Mutating a nanobody against a bacterial NUDIX hydrolase

The target was a bacterial NUDIX hydrolase, or one domain of it, from a family that cleaves nucleoside diphosphate derivatives.

Target sequence: MHAQPKLTVDAVVFDGEDRLLLIKRKSAPFKGYYALPGGFVEVGETVEQAACRELMEETGVTAKKPQLVGIYSAPGRDPRGHVVSIAFLMELTKATAKAGDDAAAAEFVTDWRSKQLAFDHNKIVSDAVALRRERRK

Starting nanobody: QVQLVESGGGLVQPRGSLRLSCAASGFTFSLALMSWYRQAPGKEREMVSTILSGEAFINYSDSVKGRFTISRDNAKNTVYLHMNSLKPEDTAVYYCNAYYQFKEPWGQGTQVTVSS

Here is the predicted structure of the unmutated complex.
Amino acid sequence: MHAQPKLTVDAVVFDGEDRLLLIKRKSAPFKGYYALPGGFVEVGETVEQAACRELMEETGVTAKKPQLVGIYSAPGRDPRGHVVSIAFLMELTKATAKAGDDAAAAEFVTDWRSKQLAFDHNKIVSDAVALRRERRK
Amino acid sequence: QVQLVESGGGLVQPRGSLRLSCAASGFTFSLALMSWYRQAPGKEREMVSTILSGEAFINYSDSVKGRFTISRDNAKNTVYLHMNSLKPEDTAVYYCNAYYQFKEPWGQGTQVTVSS
């Protein structure tokens, strides 16, 4: 048996006012930091399905048209262990963000550009913004 | 067993400098989230600075930005806090903290006293 990296997804969702959907972490690592909604991929689902599922579970938000932002695989990016994340830019379909009990504080954040996000999530957001601008052309 | 051992504290005059060290053992240091916290008498423990492996993540509390520098030496399993332009308000016990693989060990702390 070989040890294996874990696979997660992260979702980048903007609303119509250019606010970014974030959660606030309640536990270590990065307690108190904003983070992108996301989580582990489960056996039997695609990574796109996982992104939609985690988004709903953590925030109550639905989104569609997951577009690949990138794959984030640096071995030290997550102090919980060797975690590879696949990030998606998604289109908001219903705008009733509600904090889940486990996520605690899901919100669309206006000043997201000035926030230090958990893990490597600032890089993910930067890449997603570049992709978003390219699609608007 | 996991250990974090702080050193380098002491008494220093205002505007002076100190370097704190935290020697780590018992885990894969290069993959850990390493932090310095401090606790002044009668106050809550507060984050001072945090570093994750590589240059991707370094953070400082507002009260120390521009004066303190965190760094790590993975070959020596050691994280450092260089403290410059010290003020009496920096007087506290400084704690080393790590997070790795769902464990969050703490050191026992080292006292820093800046004379008024």
């Amino acid at each position: 048996m070989h040890a294996q990296p874990k696979l997660t997804v992260d979702a980048v969702v903007f609303d119509g006012e250019d606010r970014l959907l974030l959660i606030k972490r309640k536990s270590a690592p990065f307690k108190g930091y904003y983070a992108l909604p996301g989580g582990f991929v489960e056996v039997g689902e695609t990574v796109e399905q996982a992104a939609c599922r985690e988004l709903m579970e953590e925030t109550g938000v639905t989104a569609k048209k997951p577009q690949l932002v990138g794959i984030y695989s640096a071995p030290g990016r997550d102090p919980r262990g060797h975690v590879v994340s696949i990030a998606f830019l998604m289109e908001l379909t219903k705008a009733t963000a509600k904090a889940g009990d486990d996520a605690a504080a899901a919100e669309f954040v206006t000043d997201w550009r000035s926030k230090q996000l958990a893990f490597d999530h600032n890089k993910i957001v930067s890449d997603a913004v570049a992709l978003r601008r390219e699609r608007r052309k | 067993q996991v250990q974090l051992v702080e050193s380098g504290g002491g008494l220093v005059q205002p505007r002076g400098s100190l370097r704190l060290s935290c020697a780590a053992s018992g885990f894969t240091f290069s993959l850990a989230l390493m932090s310095w916290y401090r606790q002044a008498p009668g106050k809550e423990r507060e984050m001072v600075s945090t570093i994750l492996s590589g240059e991707a993540f370094i953070n400082y509390s507002d009260s120390v930005k521009g004066r303190f520098t965190i760094s790590r030496d993975n070959a020596k399993n050691t994280v450092y806090l260089h403290m410059n332009s010290l003020k009496p308000e920096d007087t506290a016990v400084y704690y080393c903290n790590a997070y790795y693989q769902f464990k969050e060990p703490w050191g026992q702390g080292t006292q820093v006293t800046v004379s008024s």

The site consisted mostly of loops, around target residues A28 to F30, G76 to R80 and Q116, with Y33 on a strand. Numbering runs sequentially along each chain, without an antibody scheme. All structures and changes in binding were computed, and none was measured at the bench.

1. The first mutant changed S to G at position 53 and A to N at position 56, in CDR2. S53 had grazed target G76, and A56 had no lasting contact. The pair was predicted to leave the binder about as sticky as before, so the starting design stayed. Neither new residue engaged the target, and there had been little to lose.

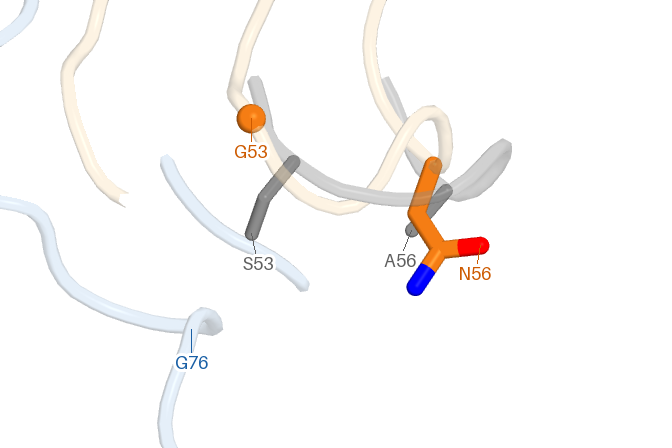
S to G at 53 and A to N at 56 near target G76, with old side chains gray, new ones orange and target residues blue. Throughout, dashed lines are the polar contacts of just the one model drawn; the text counts only contacts that most of the models share.

2. Next came G to V at position 54 and N to S at position 59. G54 had made no regular contact, while N59 hydrogen-bonded to target Y33 and lay against Q116. The modelled complex bound more tightly, and this became the best design so far. V54 rested on target G76 and R77, and S59 kept the bond to Y33 while settling against it. The added nonpolar surface may have helped, though neither mutation was tested alone.

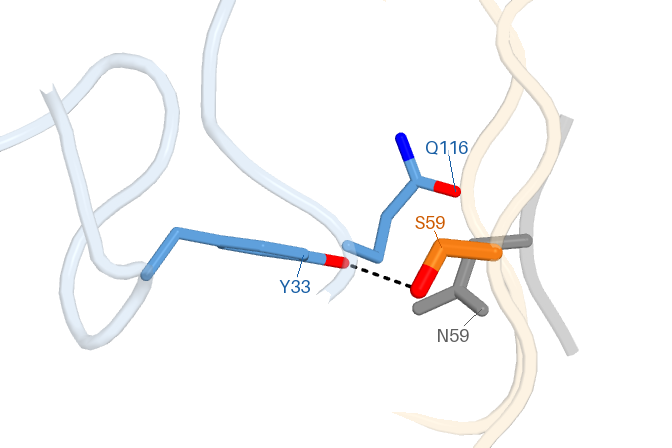
N to S at 59, with target Y33 and Q116.

3. This mutant carried L to Y at position 33, in CDR1, and F to V at position 57. The leucine had touched target P29, F30 and P79, and the phenylalanine F30, Y33 and Q116. The mutations were expected to lower affinity sharply and were dropped. No reliable pose emerged. Enlarging one side chain and shrinking the other may have spoiled the fit around target F30.

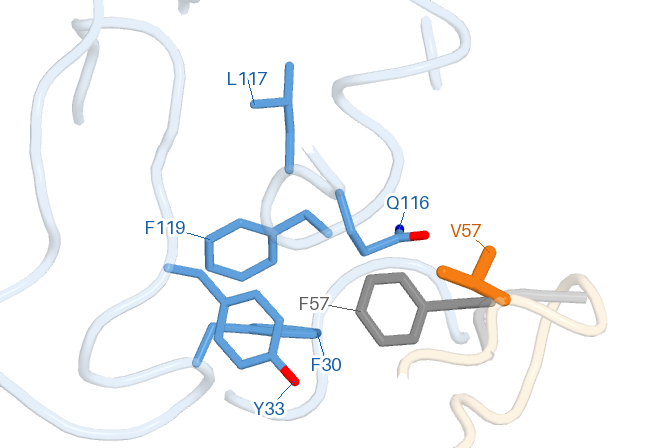
F to V at 57, overlaid on the earlier pose, with target F30, Y33 and Q116.

4. In CDR3, Y went to M at position 99 and F to E at position 102. Y99 had spanned target A28, P29, P79 and R80, and F102 had leaned on R80. Predicted affinity went down, and both were discarded. M99 reached only A28 and P29, and E102 formed no salt bridge with R80. Although binder Q101 now met that arginine, it apparently could not replace the rings.

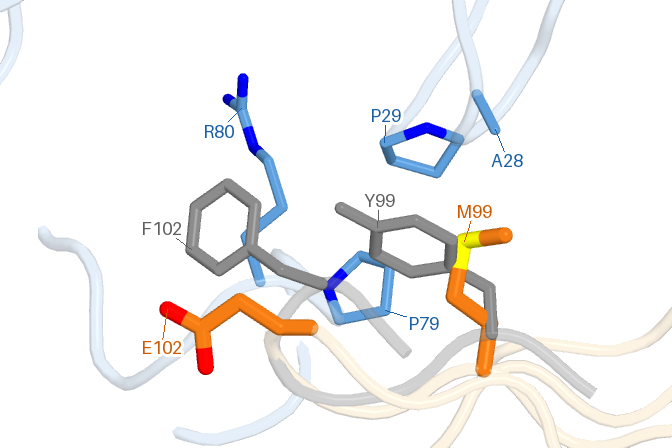
Y to M at 99 and F to E at 102, with target A28, P29, P79 and R80.

5. The next pair was Y to T at position 100 and F to R at position 102. Y100 had only brushed target P79, while F102 lay against R80. This made the binder far less sticky in the prediction, and it was set aside. With no trustworthy pose, I can only suspect repulsion between R102 and target R80, or a CDR3 that needed Y100 for its shape.

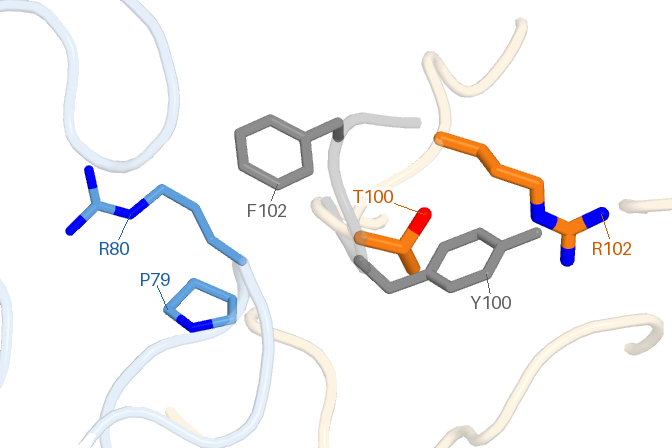
Y to T at 100 and F to R at 102, overlaid on the earlier pose, with target P79 and R80.

6. Here T became W at position 50 and V became L at position 54. T50 had skimmed target Y33, and V54 had rested on G76 and R77. The computed complex bound less tightly than the best design so far, which stayed. W50 hydrogen-bonded to target Y33 and contacted F30, Y33 and Q116, but binder F57 lost those same partners, and L54 came away. The tryptophan seemed merely to displace a useful neighbor.

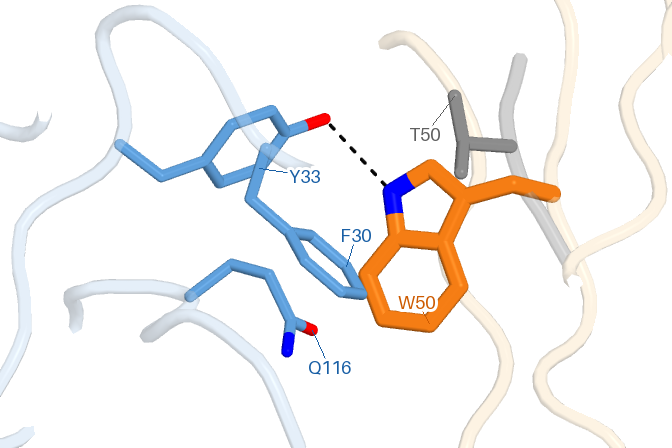
T to W at 50, with target F30, Y33 and Q116.

7. This mutant combined I to T at position 58 with F to W at position 102. I58 had lightly touched target Q116, and F102 had lain against R80. The pair was expected to raise affinity and was carried forward. T58 still only grazed Q116, while binder E55 gained contact with target K123. W102 stayed against R80 and hydrogen-bonded to its backbone, which an indole can do and a phenyl ring cannot, a plausible contribution to the gain.

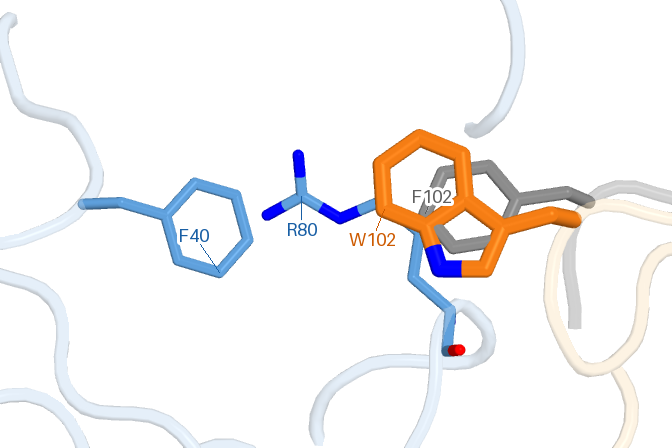
F to W at 102, with target F40 and R80.

8. Then came V to T at position 54 and W back to F at position 102. V54 had contacted target G76 and R77, and W102 the side chain and backbone of R80. Predicted affinity fell, so V54 and W102 stayed. The similarly shaped but more polar T54 lost contact, F102 gave up the hydrogen bond, and binder E55 left target D120 and K123. Either mutation could have been responsible.

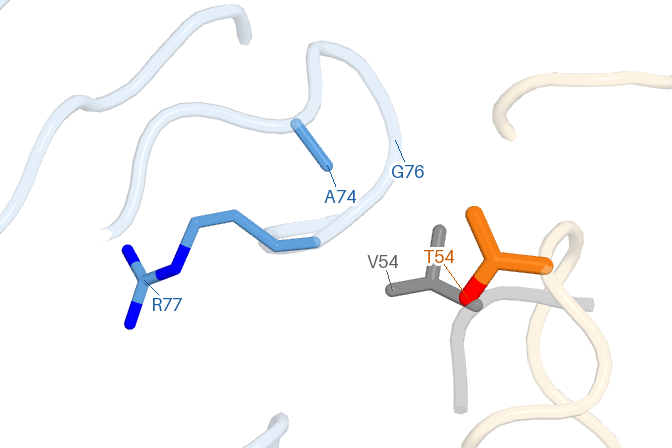
V to T at 54, with target A74, G76 and R77.

9. The mutations were V to M at position 54, which had sat against target G76 and R77, and Y to L at position 100, which had brushed P79. They rendered the modelled binder less sticky and were dropped. L100 settled on target P79 and F57 reached L117 and A118, but M54 found no partner, W102 lost its hydrogen bond, and E55 left D120 and K123. The losses apparently outweighed the gains.

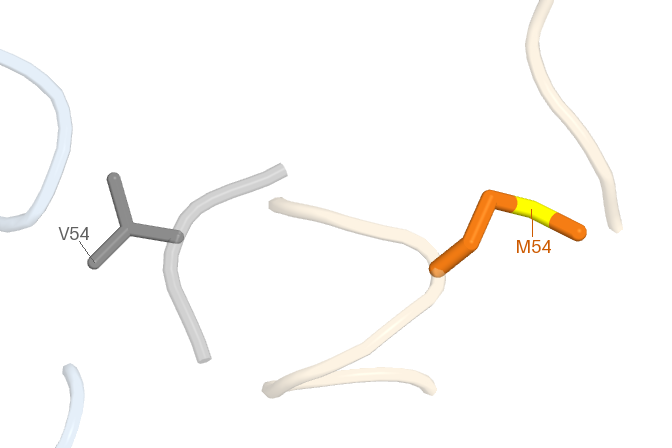
V to M at 54, with the old binder overlaid on the new pose and no target residue near enough to draw.

10. This mutant had S to G at position 59 and Y to F at position 99. S59 had hydrogen-bonded to target Y33, and Y99 had covered A28, P29, P79 and R80. The complex was predicted to bind about as tightly as the best design so far, which was retained. F99 kept the same partners, while G59 lost the bond. This suggested that both hydroxyls were dispensable.

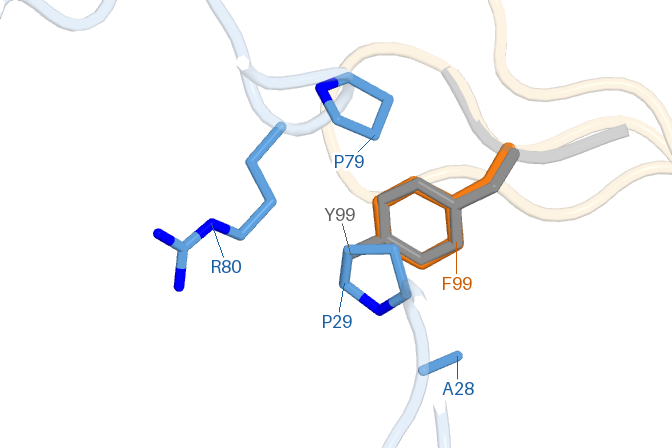
Y to F at 99, with target A28, P29, P79 and R80.

11. Next were V to W at position 54 and F to V at position 57. V54 had touched target G76 and R77, and F57 had met F30, Y33 and Q116. The mutations were expected to cut affinity severely and were not kept. W54 extended its contacts to target D120 and K123, which binder E55 lost, while V57 only grazed Q116. Extra bulk at 54 apparently could not compensate for the missing ring.

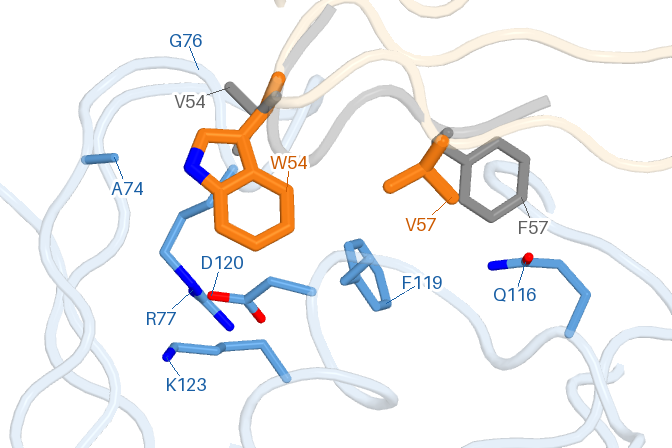
V to W at 54 and F to V at 57, with target G76, R77, Q116, D120 and K123.

12. In CDR1, L went to E at position 31 and L to R at position 33. These leucines had lain against target P75, and against P29, F30 and P79, respectively. Predicted affinity dropped steeply, and the mutant was discarded. It had no dependable pose, probably because prolines and a phenylalanine offer little to repay the burial of charges.

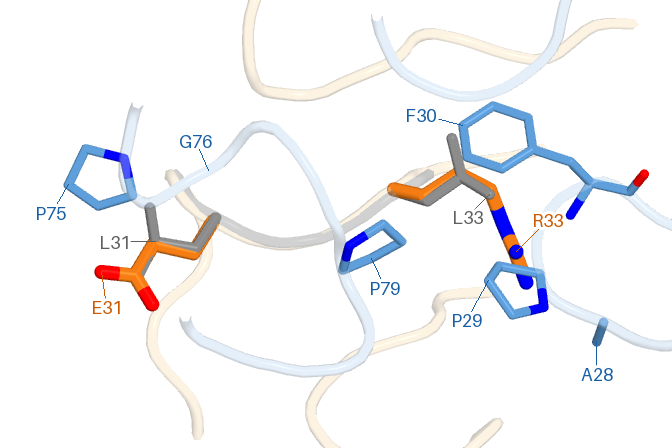
L to E at 31 and L to R at 33, overlaid on the earlier pose, with target P29, F30, P75 and P79.

13. This mutant paired L to F at position 33 with Y to K at position 99. Both old residues had touched target P29 and P79, with L33 also meeting F30, and Y99 A28 and R80. The binder was predicted to be far less sticky, and neither mutation was kept. Again the pose was uncertain. A ring at 33 may have been too bulky, or K99 ill suited to the prolines and target R80.

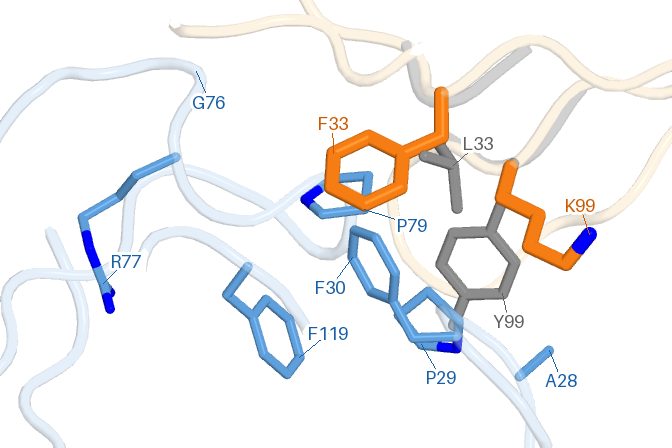
L to F at 33 and Y to K at 99, overlaid on the earlier pose, with target A28, P29, F30 and P79.

14. Here F became V at position 29 and S became G at position 53. Neither old residue had held a contact with the target. The modelled complex bound more tightly and became the best design so far. V29 made no contact and G53 only skimmed target P75 and G76, but CDR2 shifted. L52 gained target F30, P79 and F119, and V54 traded G76 and R77 for a backbone hydrogen bond with P75. F57 now lay against target D120 and K123, and E55 formed a salt bridge with K123. The effect was probably indirect, and since G53 had brought no gain in mutant 1, I would not credit it alone.

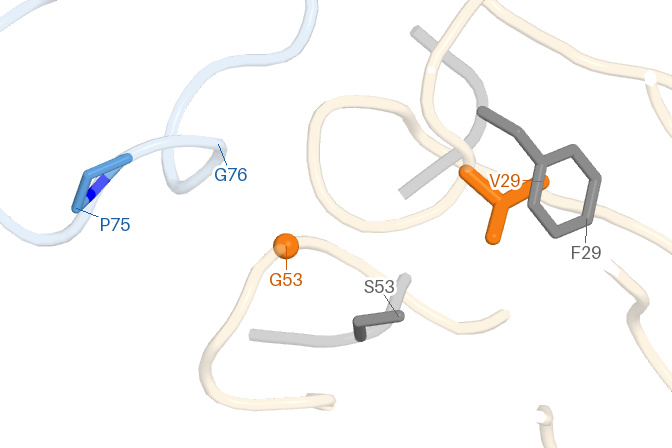
F to V at 29 and S to G at 53, with target P75 and G76.

15. The next pair was V to I at position 54 and S to D at position 59. V54 had hydrogen-bonded to target P75, and S59 had bonded to Y33 and touched Q116. The mutations were expected to lower affinity and were dropped. Both new residues kept those interactions, though binder Y60 lost its backbone hydrogen bond to target Q116. The contacts explained little else.

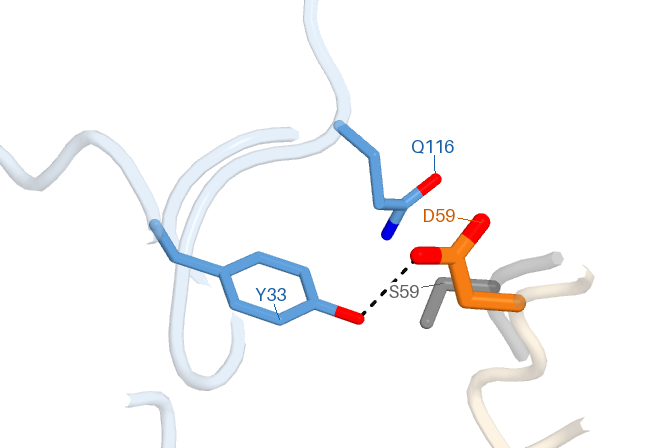
S to D at 59, with target Y33 and Q116.

16. This mutant carried L to R at position 52 and V to L at position 54. L52 had nestled among target F30, R77, P79 and F119, and V54 against P75. Predicted affinity went far down, and both were discarded. R52 hydrogen-bonded to the backbone of target L117 and F119 but left R77 and P79. L54 lost the bond to P75, and E55 its salt bridge. Arginine probably suited this largely nonpolar spot poorly.

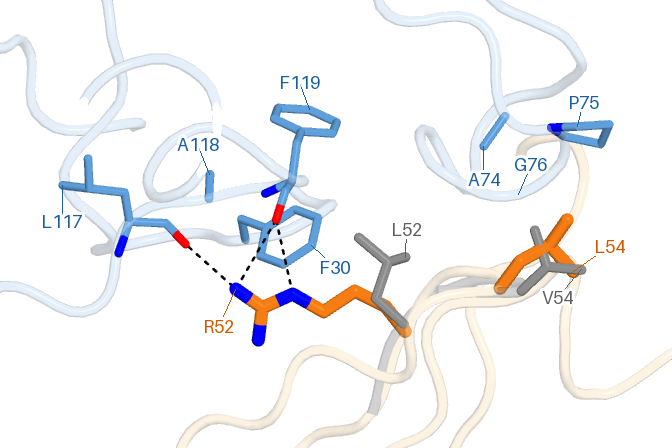
L to R at 52 and V to L at 54, with target F30, P75, L117 and F119.

17. Then came S to T at position 59 and W to L at position 102, whose old side chains had hydrogen-bonded to target Y33 and R80, respectively. In the model the binder was about as sticky as before, so the best design so far stood. T59 kept its bond, but L102 lost R80 altogether. The tryptophan thus seemed less essential, at least here, than mutant 7 had suggested.

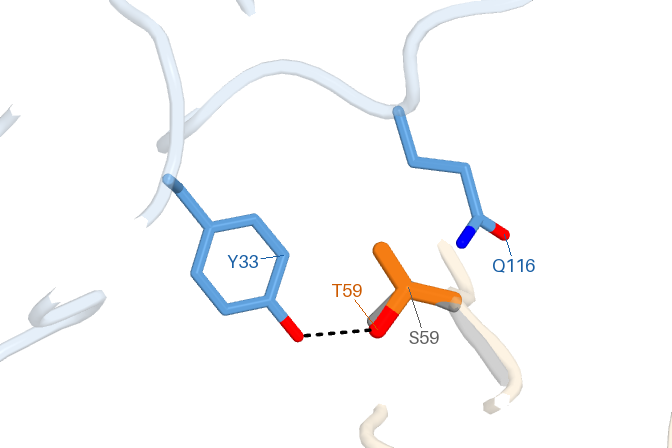
S to T at 59, with target Y33 and Q116.

18. This mutant changed G to N at position 53 and F to L at position 57. G53 had skimmed target P75 and G76, and F57 had lain against D120 and K123. The computed complex bound far less tightly, and the mutations were dropped. N53 made no contact, L57 moved to target F30 and Q116, and V54 left P75 for G76 and R77. CDR2 seemed to slip back toward its earlier arrangement, now without its ring at 57.

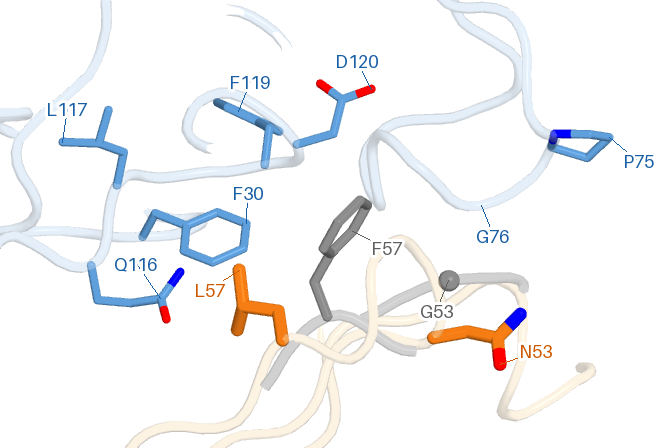
G to N at 53 and F to L at 57, with target F30, P75, G76, Q116 and D120.

Mutant 14 was the best overall, carrying V29, G53, V54, T58, S59 and W102. It had a confidently modelled interface and was predicted to bind far better than the start.

Final nanobody: QVQLVESGGGLVQPRGSLRLSCAASGFTVSLALMSWYRQAPGKEREMVSTILGVEAFTSYSDSVKGRFTISRDNAKNTVYLHMNSLKPEDTAVYYCNAYYQWKEPWGQGTQVTVSS

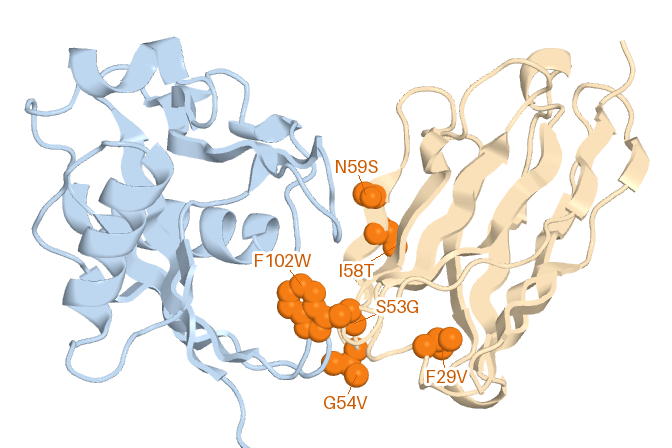
The final complex, with the target pale blue, the binder pale orange and the mutated side chains as orange spheres.

For this target, the predictions favored nonpolar cover over the prolines and F30: binder leucines at 31, 33 and 52, and an aromatic ring, Y or F, at 99. They also favored F57 and V54, since every mutant replacing either fared worse, although always alongside a second mutation. Backbone hydrogen bonds from binder V54, Y60 and Q101 to target P75, Q116 and P79 completed the interface, along with the salt bridge from E55 to target K123.

Binder position 59 accepted small uncharged residues, and 102 took W or, with no apparent penalty, L. The predictions argued against rings at 33, bulk at 50, smaller side chains at 57, and charges at 31, 33, 52, 59, 99 or 102. Because mutations came in pairs, these are tendencies, and new contacts often disappointed when a neighbor lost its own.